An exposed protein sheet poses a chemical problem: a binder must cover its greasy side chains while finding partners for the polar groups among them. Here the target was a cell wall binding repeat-containing protein from Nonomuraea, possibly a single domain of it. Its site mixed aromatic, aliphatic and charged residues along several strands and the adjoining loops. All structures and effects described here were computed, and none was confirmed by experiment.

Target sequence: MKRALKLSSGIAALIMAAGTFLSPAAAASTASDLSTASTPVRLWDSGSIIWSRNYYGIFYNVNLYTDQLTAGNWSGYAQDNTGRKIYFCDGQKLFMNNYVVTMFISRTRASWC

Starting binder sequence: SEEERRELLRELSLMYEHQRQSRRQFARALRRAAASGGSSSSSSSSGGEMTLANASPKQLLRMYRSEEEFYDGFRADIIARLRALQ

Backbone model:
């Protein structure tokens, strides 16, 4: 039984003038994950969501035909089977016609945005 | 735990291969942009898609820098997780 990770539930805000513990959301993002607070990247086909991720990374072997990408709160690119990269920024909706093999999702907002 | 370590090492290997491929793509894109310095018509296939083929040299450098920063951070995260398994 290893439950305890809740050490910071009551004490985090004591002496910290450091910015890391300004708010519970910030503390949660540094301690756990950001994926639950943001809108995922989604790949669509004919009106159905066929792939979704709500965290950064490089995702190989996606291997899905896609006619629409919705970026949610993420930036990155979709790479198709010809090697072409289609870059996206947060908030974008892209119509496309590509067999996607790799998804690249940046940890922070990409500088091409 | 040994399986977890093996998976992290595989992830690191895949990331290096992807990074190598990405660097080659950027080198080719920059060469194409330099070679077409006289052609001002942005003959890209789409209005609005951002691709390596229709990005300006300045935008290509931004894309490249952003991707390289990602690889540095992602590698560091994997290495930190490998250390935590020891």
């Amino acid at each position: 039984m290893k439950r305890a990770l809740k050490l910071s539930s009551g004490i985090a805000a004591l002496i910290m003038a450091a910015g890391t513990f300004l708010s519970p959301a910030a503390a949660a993002s540094t301690a756990s994950d950001l994926s639950t607070a943001s809108t995922p990247v989604r790949l669509w086909d004919s009106g159905s969501i066929i792939w979704s991720r709500n965290y950064y990374g490089i995702f190989y072997n996606v291997n899905l035909y896609t006619d629409q990408l919705t970026a949610g709160n993420w930036s990155g690119y979709a790479q198709d089977n010809t090697g072409r990269k289609i870059y996206f920024c947060d908030g974008q909706k892209l119509f496309m016609n590509n067999y996607v093999v790799t998804m690249f999702i940046s940890r922070t907002r990409a500088s091409w945005c | 735990s040994e399986e977890e370590r093996r998976e992290l090492l595989r992830e690191l290997s895949l990331m290096y291969e992807h990074q190598r491929q990405s660097r080659r793509q950027f080198a080719r894109a920059l060469r194409r942009a330099a070679a077409s310095g006289g052609s001002s018509s942005s003959s890209s296939s789409s209005g609005g898609e951002m691709t390596l083929a229709n990005a300006s040299p300045k935008q290509l450098l931004r894309m490249y820098r952003s991707e390289e920063e990602f690889y540095d951070g992602f590698r560091a995260d994997i290495i930190a997780r490998l250390r935590a398994l020891q």

The 86-residue minibinder met the site with two helices and the loop between them. Each trial made one or more swaps in the template, meaning the best design so far.

## Trial 1: positions 26, 70 and 71

The binder received tyrosine in place of Phe26, tyrosine in place of Phe70 and leucine in place of Tyr71. Phe26 had only grazed target Lys85 and Tyr87. In the second helix, Phe70 had covered target Tyr56, Gly57, Ile58, Phe104 and Ser106, and Tyr71 had rested on target Ile58 and Phe104.

For predicted binding, these swaps were very harmful. The binder shifted, with Tyr26 hydrogen-bonding to target Tyr87 and Tyr70 to target Ser106 and Thr108. Both positions 70 and 71 largely left target Ile58. The new bonds may not have repaid the lost packing, though no single swap could be blamed.

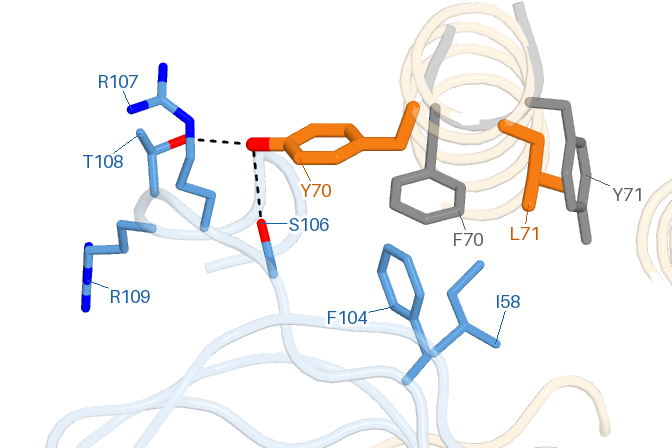
Tyrosine in place of Phe70 and leucine in place of Tyr71 near target Ile58, Phe104 and Ser106, with old side chains gray, new ones orange and target residues blue. Only one of the repeated predictions is pictured each time, with dashes for its possible hydrogen bonds; some don't hold up in repeat predictions, and the text doesn't count them.

## Trial 2: position 71

Asparagine went in place of binder Tyr71, whose ring lay against target Ile58 and Phe104. Carrying this swap, the binder was predicted to interact far more weakly than the template, and no reliable pose emerged. A short polar amide was probably a poor cover for these hydrophobic side chains.

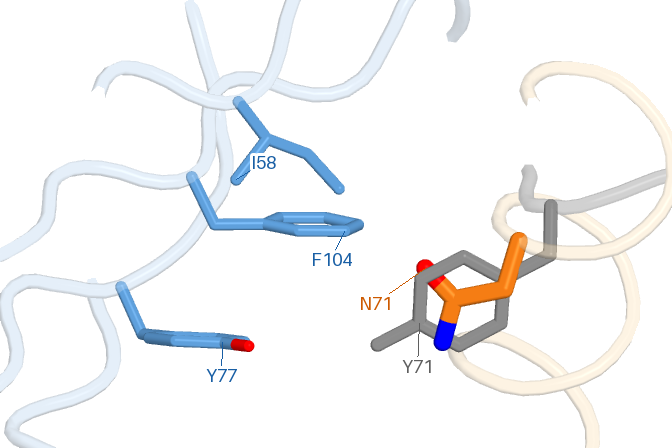
Asparagine in place of Tyr71, with target Ile58, Tyr77 and Phe104.

## Trial 3: positions 18, 66 and 74

The binder took valine in place of His18, threonine in place of Ser66 and tryptophan in place of Phe74. His18 had leaned on target Ile58 and Tyr60 and hydrogen-bonded to target Tyr77. Ser66 had met target Trp112 and the Ser111 backbone, and Phe74 had covered target Tyr56 and Gly57.

This variant's computed binding was much weaker than the template's, and its placement was uncertain. Valine could not reproduce histidine's hydrogen bond, and both valine and threonine are branched residues that suit helices poorly, but the causes could not be separated.

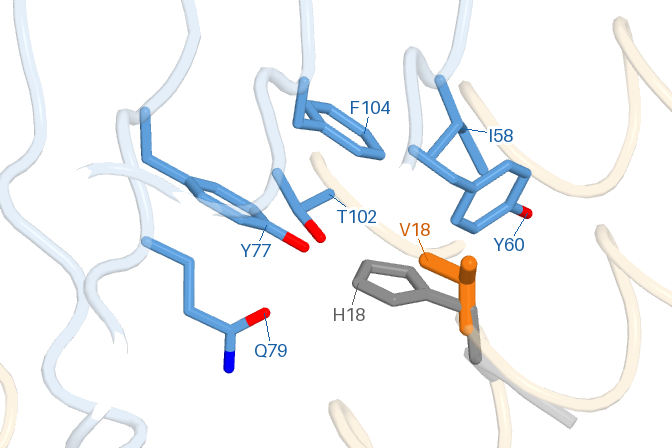
Valine in place of His18, with target Ile58, Tyr60 and Tyr77.

## Trial 4: positions 14, 63 and 65

The swaps were isoleucine in place of Leu14, histidine in place of Met63 and tryptophan in place of Arg65. Leu14 had met target Tyr60 through packing and a backbone hydrogen bond. Met63 had lain against target Tyr87 and Trp112, while Arg65 scarcely reached target Ser111.

The combination did great harm to modelled binding and left no trustworthy pose. Altered packing against the target's rings was a plausible cause.

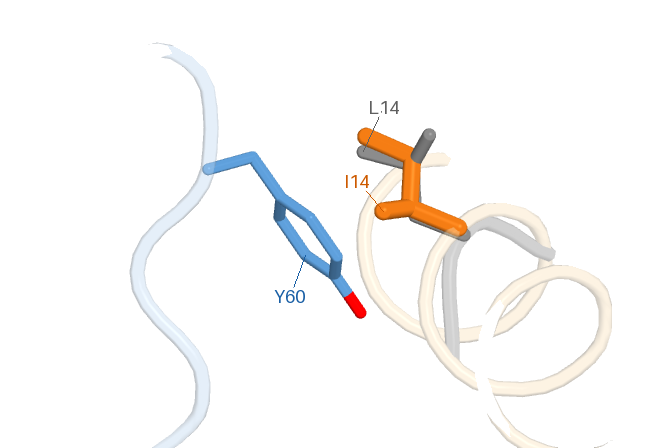
Isoleucine in place of Leu14, beside target Tyr60.

## Trial 5: position 25

Tyrosine went in place of Gln25, a first-helix residue that hydrogen-bonded to target Lys85 and the backbone of target Gly83. With tyrosine there, the expected interaction was far weaker than the template's, and the binder could not be placed with confidence. A rigid ring probably could not reach both partners as the flexible amide had.

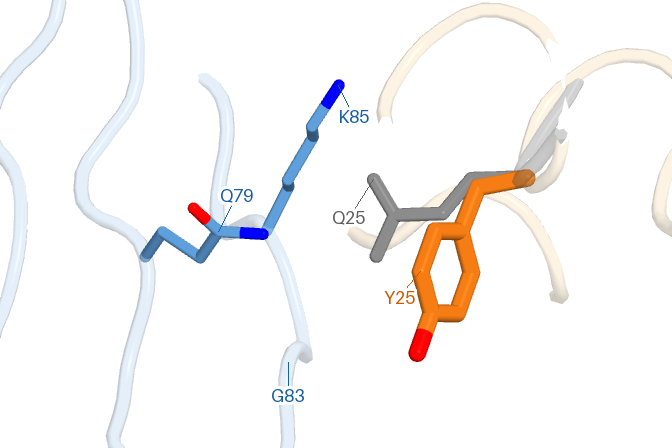
Tyrosine in place of Gln25, with target Gln79, Gly83 and Lys85.

## Trial 6: position 67

Alanine went in place of binder Glu67, which formed a salt bridge with target Lys85, hydrogen-bonded to target Tyr87 and packed against target Tyr77 and Phe104. The alanine variant's predicted binding fell far below the template's, with no dependable pose. A methyl group offered neither charge nor reach, so the glutamate had probably anchored this part of the interface.

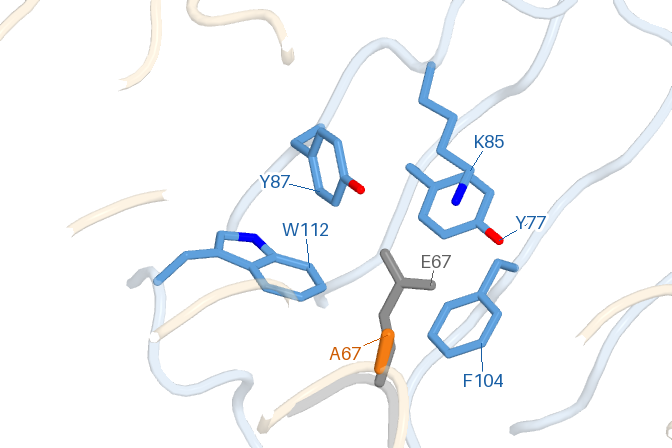
Alanine in place of Glu67, with target Tyr77, Lys85, Tyr87 and Phe104.

## Trial 7: positions 25, 52 and 63

The binder received leucine in place of Gln25, histidine in place of Leu52 and arginine in place of Met63. Gln25 had bonded to target Gly83 and Lys85. Leu52, in the loop, had joined Met63 against target Tyr87.

For computed binding, the set was severely harmful, and no pose was convincing. The swaps removed a hydrogen-bonding group from a polar spot and put polar groups on an aromatic one, and either mismatch might have sufficed.

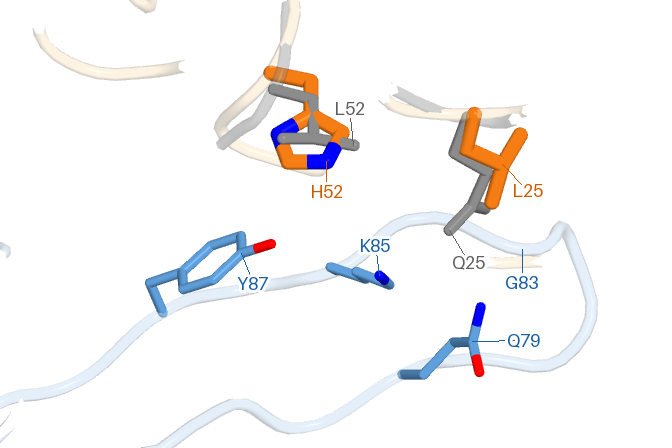
Leucine in place of Gln25 and histidine in place of Leu52, with target Gly83, Lys85 and Tyr87.

## Trial 8: positions 21, 67 and 71

Leucine went in place of Gln21, arginine in place of Glu67 and glycine in place of Tyr71. Gln21 had only brushed target Gln79, whereas Glu67 had paired with target Lys85 and Tyr71 had covered target Ile58 and Phe104.

Carrying these swaps, the binder formed a far weaker modelled interaction than the template, without a credible pose. Arginine would have set like charge beside the lysine, and glycine offered no side chain for packing. Both explanations fitted the earlier single swaps at these positions.

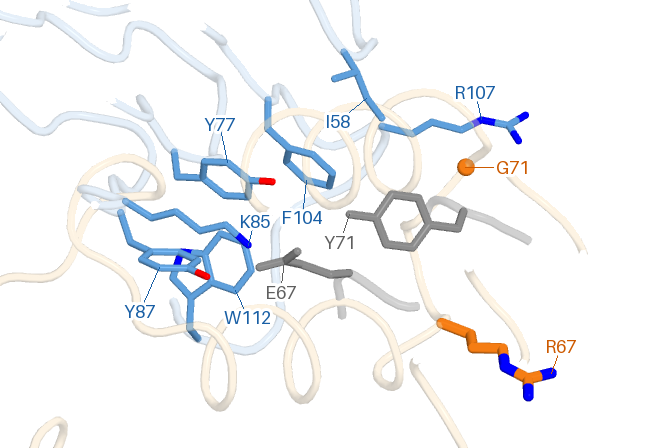
Arginine in place of Glu67 and glycine in place of Tyr71, with target Ile58, Lys85 and Phe104.

## Trial 9: position 63

Histidine in place of binder Met63, which touched target Tyr87 and Trp112, was now tested alone. Binding of this variant was predicted to be much weaker than the template's, and the pose was unresolved. Flexible, nonpolar methionine probably fitted these rings better than a stiff, polar imidazole. This swap alone could therefore have accounted for the loss in trial 4.

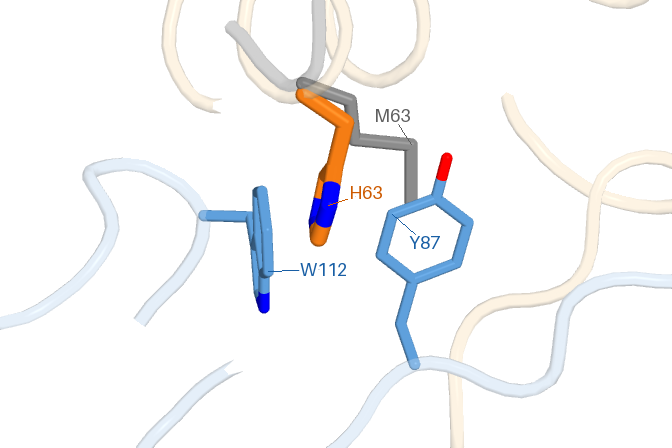
Histidine in place of Met63, with target Tyr87 and Trp112.

## Trial 10: positions 11, 21 and 45

The binder took valine in place of Glu11, leucine in place of Gln21 and glutamine in place of Ser45. Glu11 and Gln21 had made only glancing contact with target Tyr60 and Gln79, respectively, and Ser45 had no lasting partner.

The swaps were highly detrimental to predicted binding, and no reliable pose was found. The sparse original contacts did not explain this result.

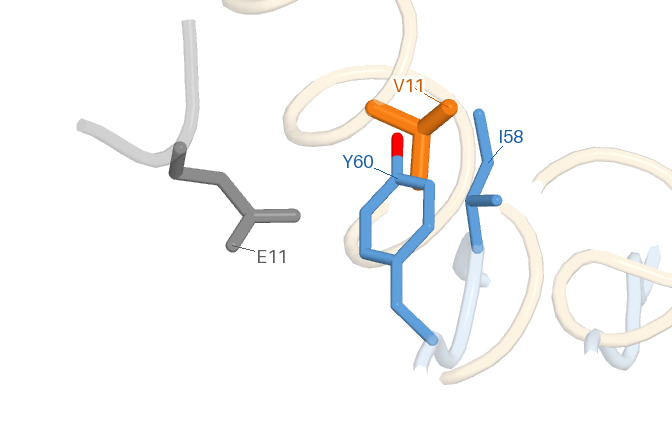
Valine in place of Glu11, with target Ile58 and Tyr60.

## Trial 11: position 66

Glutamate went in place of binder Ser66, which touched target Trp112 and hydrogen-bonded to the target's Ser111 backbone. With glutamate, the computed interaction was far weaker than the template's.

Glu66 kept those contacts and added a hydrogen bond to target Ser111. However, the binder shifted, and its first helix lost hydrogen bonds to target Tyr60 and Tyr77. The local gain may have come at the cost of the fit elsewhere.

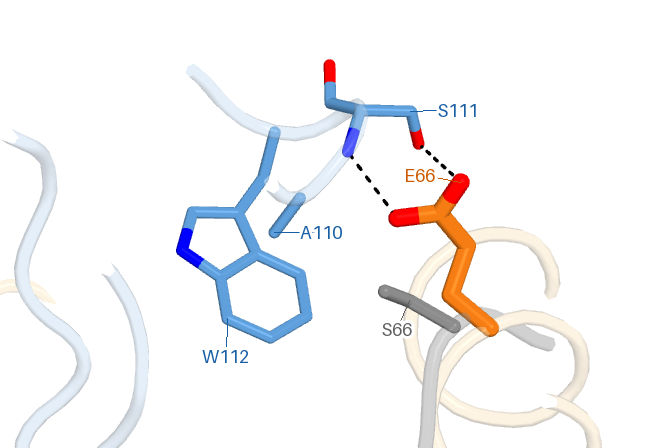
Glutamate in place of Ser66, with target Ala110, Ser111 and Trp112.

## Trial 12: position 49

Glutamine went in place of Glu49, a binder loop residue that formed a salt bridge with target Arg84. The glutamine variant's predicted binding was stronger than the template's.

The pose shifted, and Gln49 gave up the salt bridge to pack against target Ile86 and hydrogen-bond to the backbone of target Phe95. A neutral amide can donate a hydrogen bond and is easier to bury than a carboxylate, which may have outweighed the lost ion pair. This variant became the template.

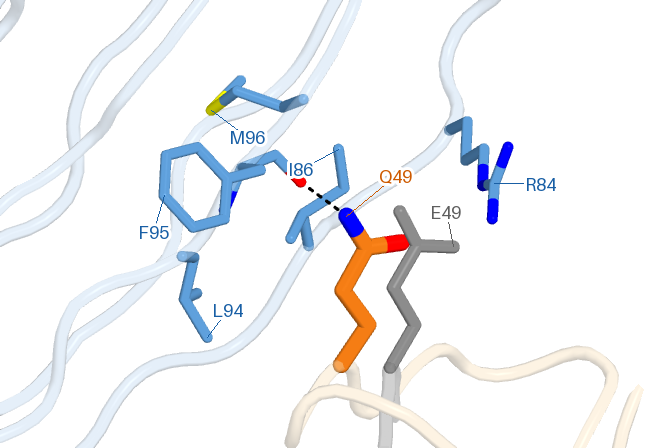
Glutamine in place of Glu49, with target Arg84, Ile86 and Phe95.

## Trial 13: positions 15, 70 and 71

The binder received glutamine in place of Met15, asparagine in place of Phe70 and leucine in place of Tyr71. Met15 had made a backbone hydrogen bond to target Tyr60, and both aromatic residues had covered target Ile58 and Phe104.

For modelled binding, these swaps were beneficial. Gln15 kept the backbone bond and added packing on target Ile58. Asn70 lay against target Phe104 and hydrogen-bonded to target Ser106 and the Arg107 backbone, while Leu71 maintained hydrophobic contact with target Phe104. Binder Glu67 exchanged its hydrogen bond to target Tyr87 for one to Tyr77.

Leu71 had also appeared in trial 1, so its value may have depended on its neighbors, with compact asparagine perhaps suiting the target's loop better than tyrosine. No swap could be credited alone, and all three passed into the template.

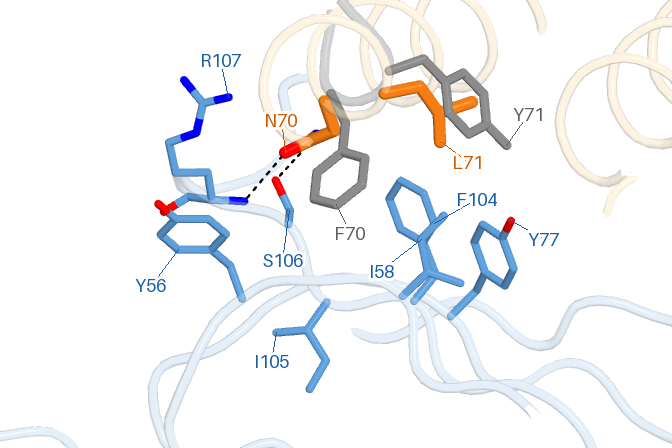
Asparagine in place of Phe70 and leucine in place of Tyr71, with target Ile58, Phe104, Ser106 and Arg107.

## Trial 14: position 11

Arginine went in place of binder Glu11, which lightly touched target Ile58 and Tyr60. Carrying arginine, the binder formed a predicted interaction that roughly matched the template's. Arg11 found no steady partner, suggesting that charge mattered little at this edge. The template was retained.

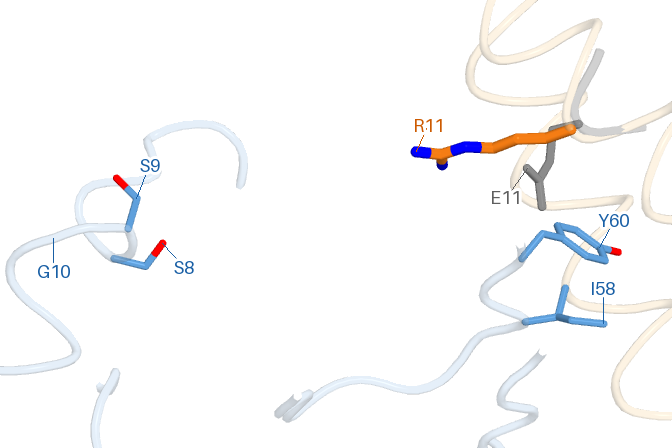
Arginine in place of Glu11, with target Ile58 and Tyr60.

## Trial 15: position 66

Histidine went in place of binder Ser66, which in this template rested on target Trp112. The variant's computed binding was on par with the template's, and the swap was not kept.

His66 packed along target Ala110, Ser111 and Trp112 and hydrogen-bonded to target Ser106, but binder Asn70 lost its own bond to that serine and the first helix shed some contact. Gains and losses apparently cancelled. Bulk alone thus seemed an unlikely explanation for trial 11, although the templates differed.

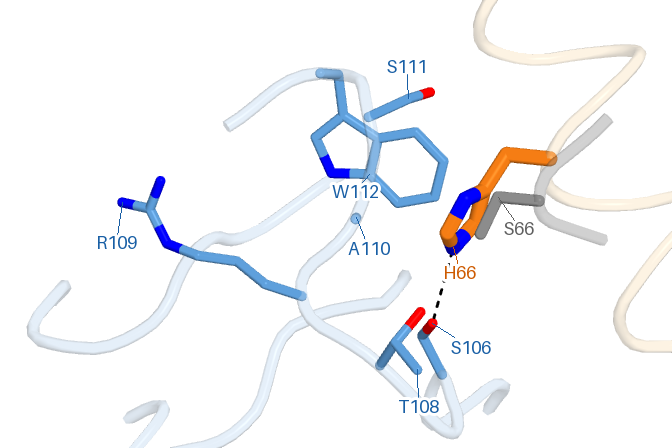
Histidine in place of Ser66, with target Ser106, Ala110, Ser111 and Trp112.

## Trial 16: position 10

Histidine went in place of binder Arg10, which only skimmed target Asn61. For expected binding, the swap was inconsequential. His10 made no persistent contact, so the position probably lay outside the working interface, and the template stood.

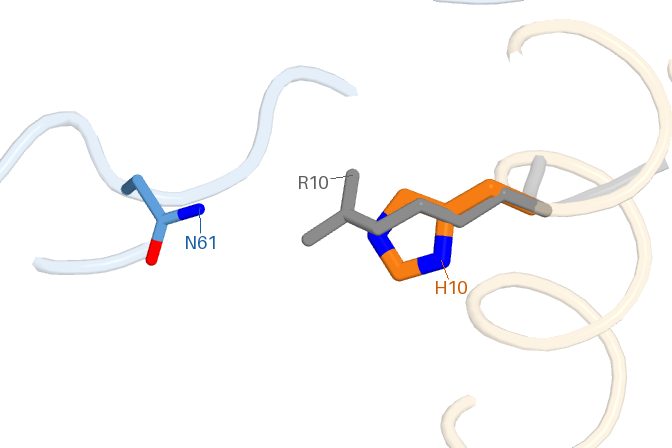
Histidine in place of Arg10, near target Asn61.

## Trial 17: positions 49, 70 and 77

The binder took aspartate in place of Gln49, serine in place of Asn70 and phenylalanine in place of Asp77. Their hydrogen-bond partners on the target had been the Phe95 backbone for Gln49, Ser106 and the Arg107 backbone for Asn70, and Tyr56 for Asp77.

With these swaps, the predicted interaction was far weaker than the template's, and no pose could be trusted. Aspartate restored a negative charge on a shorter arm, serine had less reach, and phenylalanine had no polar group. Any of these might have contributed.

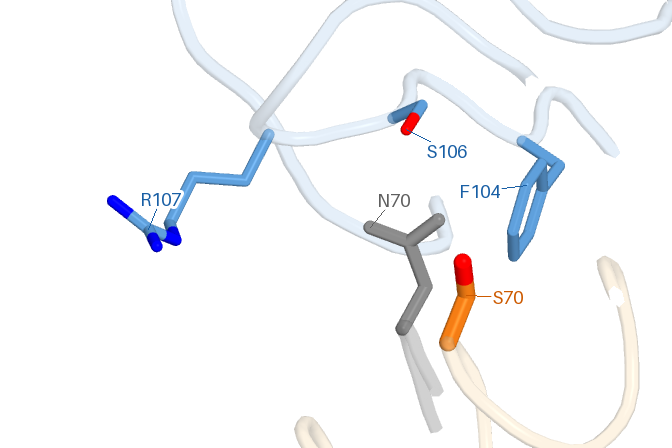
Serine in place of Asn70, with target Phe104, Ser106 and Arg107.

## What the target asked of a binder

The best design came from trial 13 and carried Gln15, Gln49, Asn70 and Leu71. Its interface was modelled with confidence, and its predicted binding was far stronger than the starting design's.

Final binder sequence: SEEERRELLRELSLQYEHQRQSRRQFARALRRAAASGGSSSSSSSSGGQMTLANASPKQLLRMYRSEEENLDGFRADIIARLRALQ

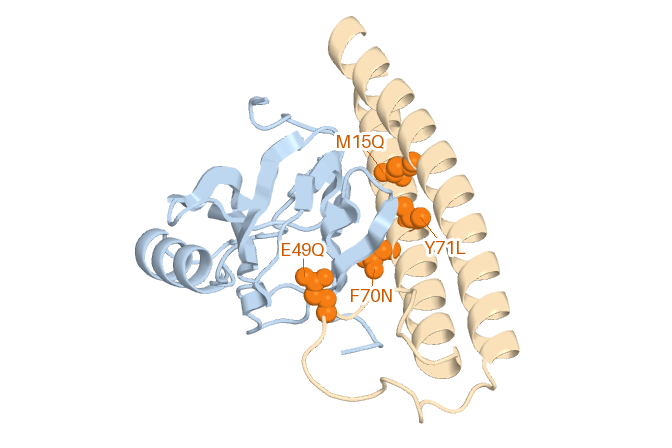
The final complex, with the target pale blue, the binder pale orange and the side chains that differ from the start as orange spheres.

The predictions favored nonpolar side chains against the target's rings, with binder Met63 on Tyr87 and Trp112, and leucine or tyrosine at binder position 71 on Phe104. Around target Lys85 they favored an acid at binder position 67 and a flexible amide at 25. Neutral glutamine at binder position 49 suited target Ile86 and the Phe95 backbone. Asparagine at 70 suited target Ser106 and the Arg107 backbone, with support only in combination with Gln15 and Leu71. Binder Leu14, His18, Met50, Leu52, Phe74 and Asp77 also lined the interface but were never tested singly.

Binder position 10 tolerated histidine, 11 arginine and 66 histidine, without predicted gain. The predictions argued against histidine at binder position 63, asparagine at 71, tyrosine at 25, alanine at 67 and glutamate at 66, and against adding hydrogen bonds at the expense of the fit elsewhere.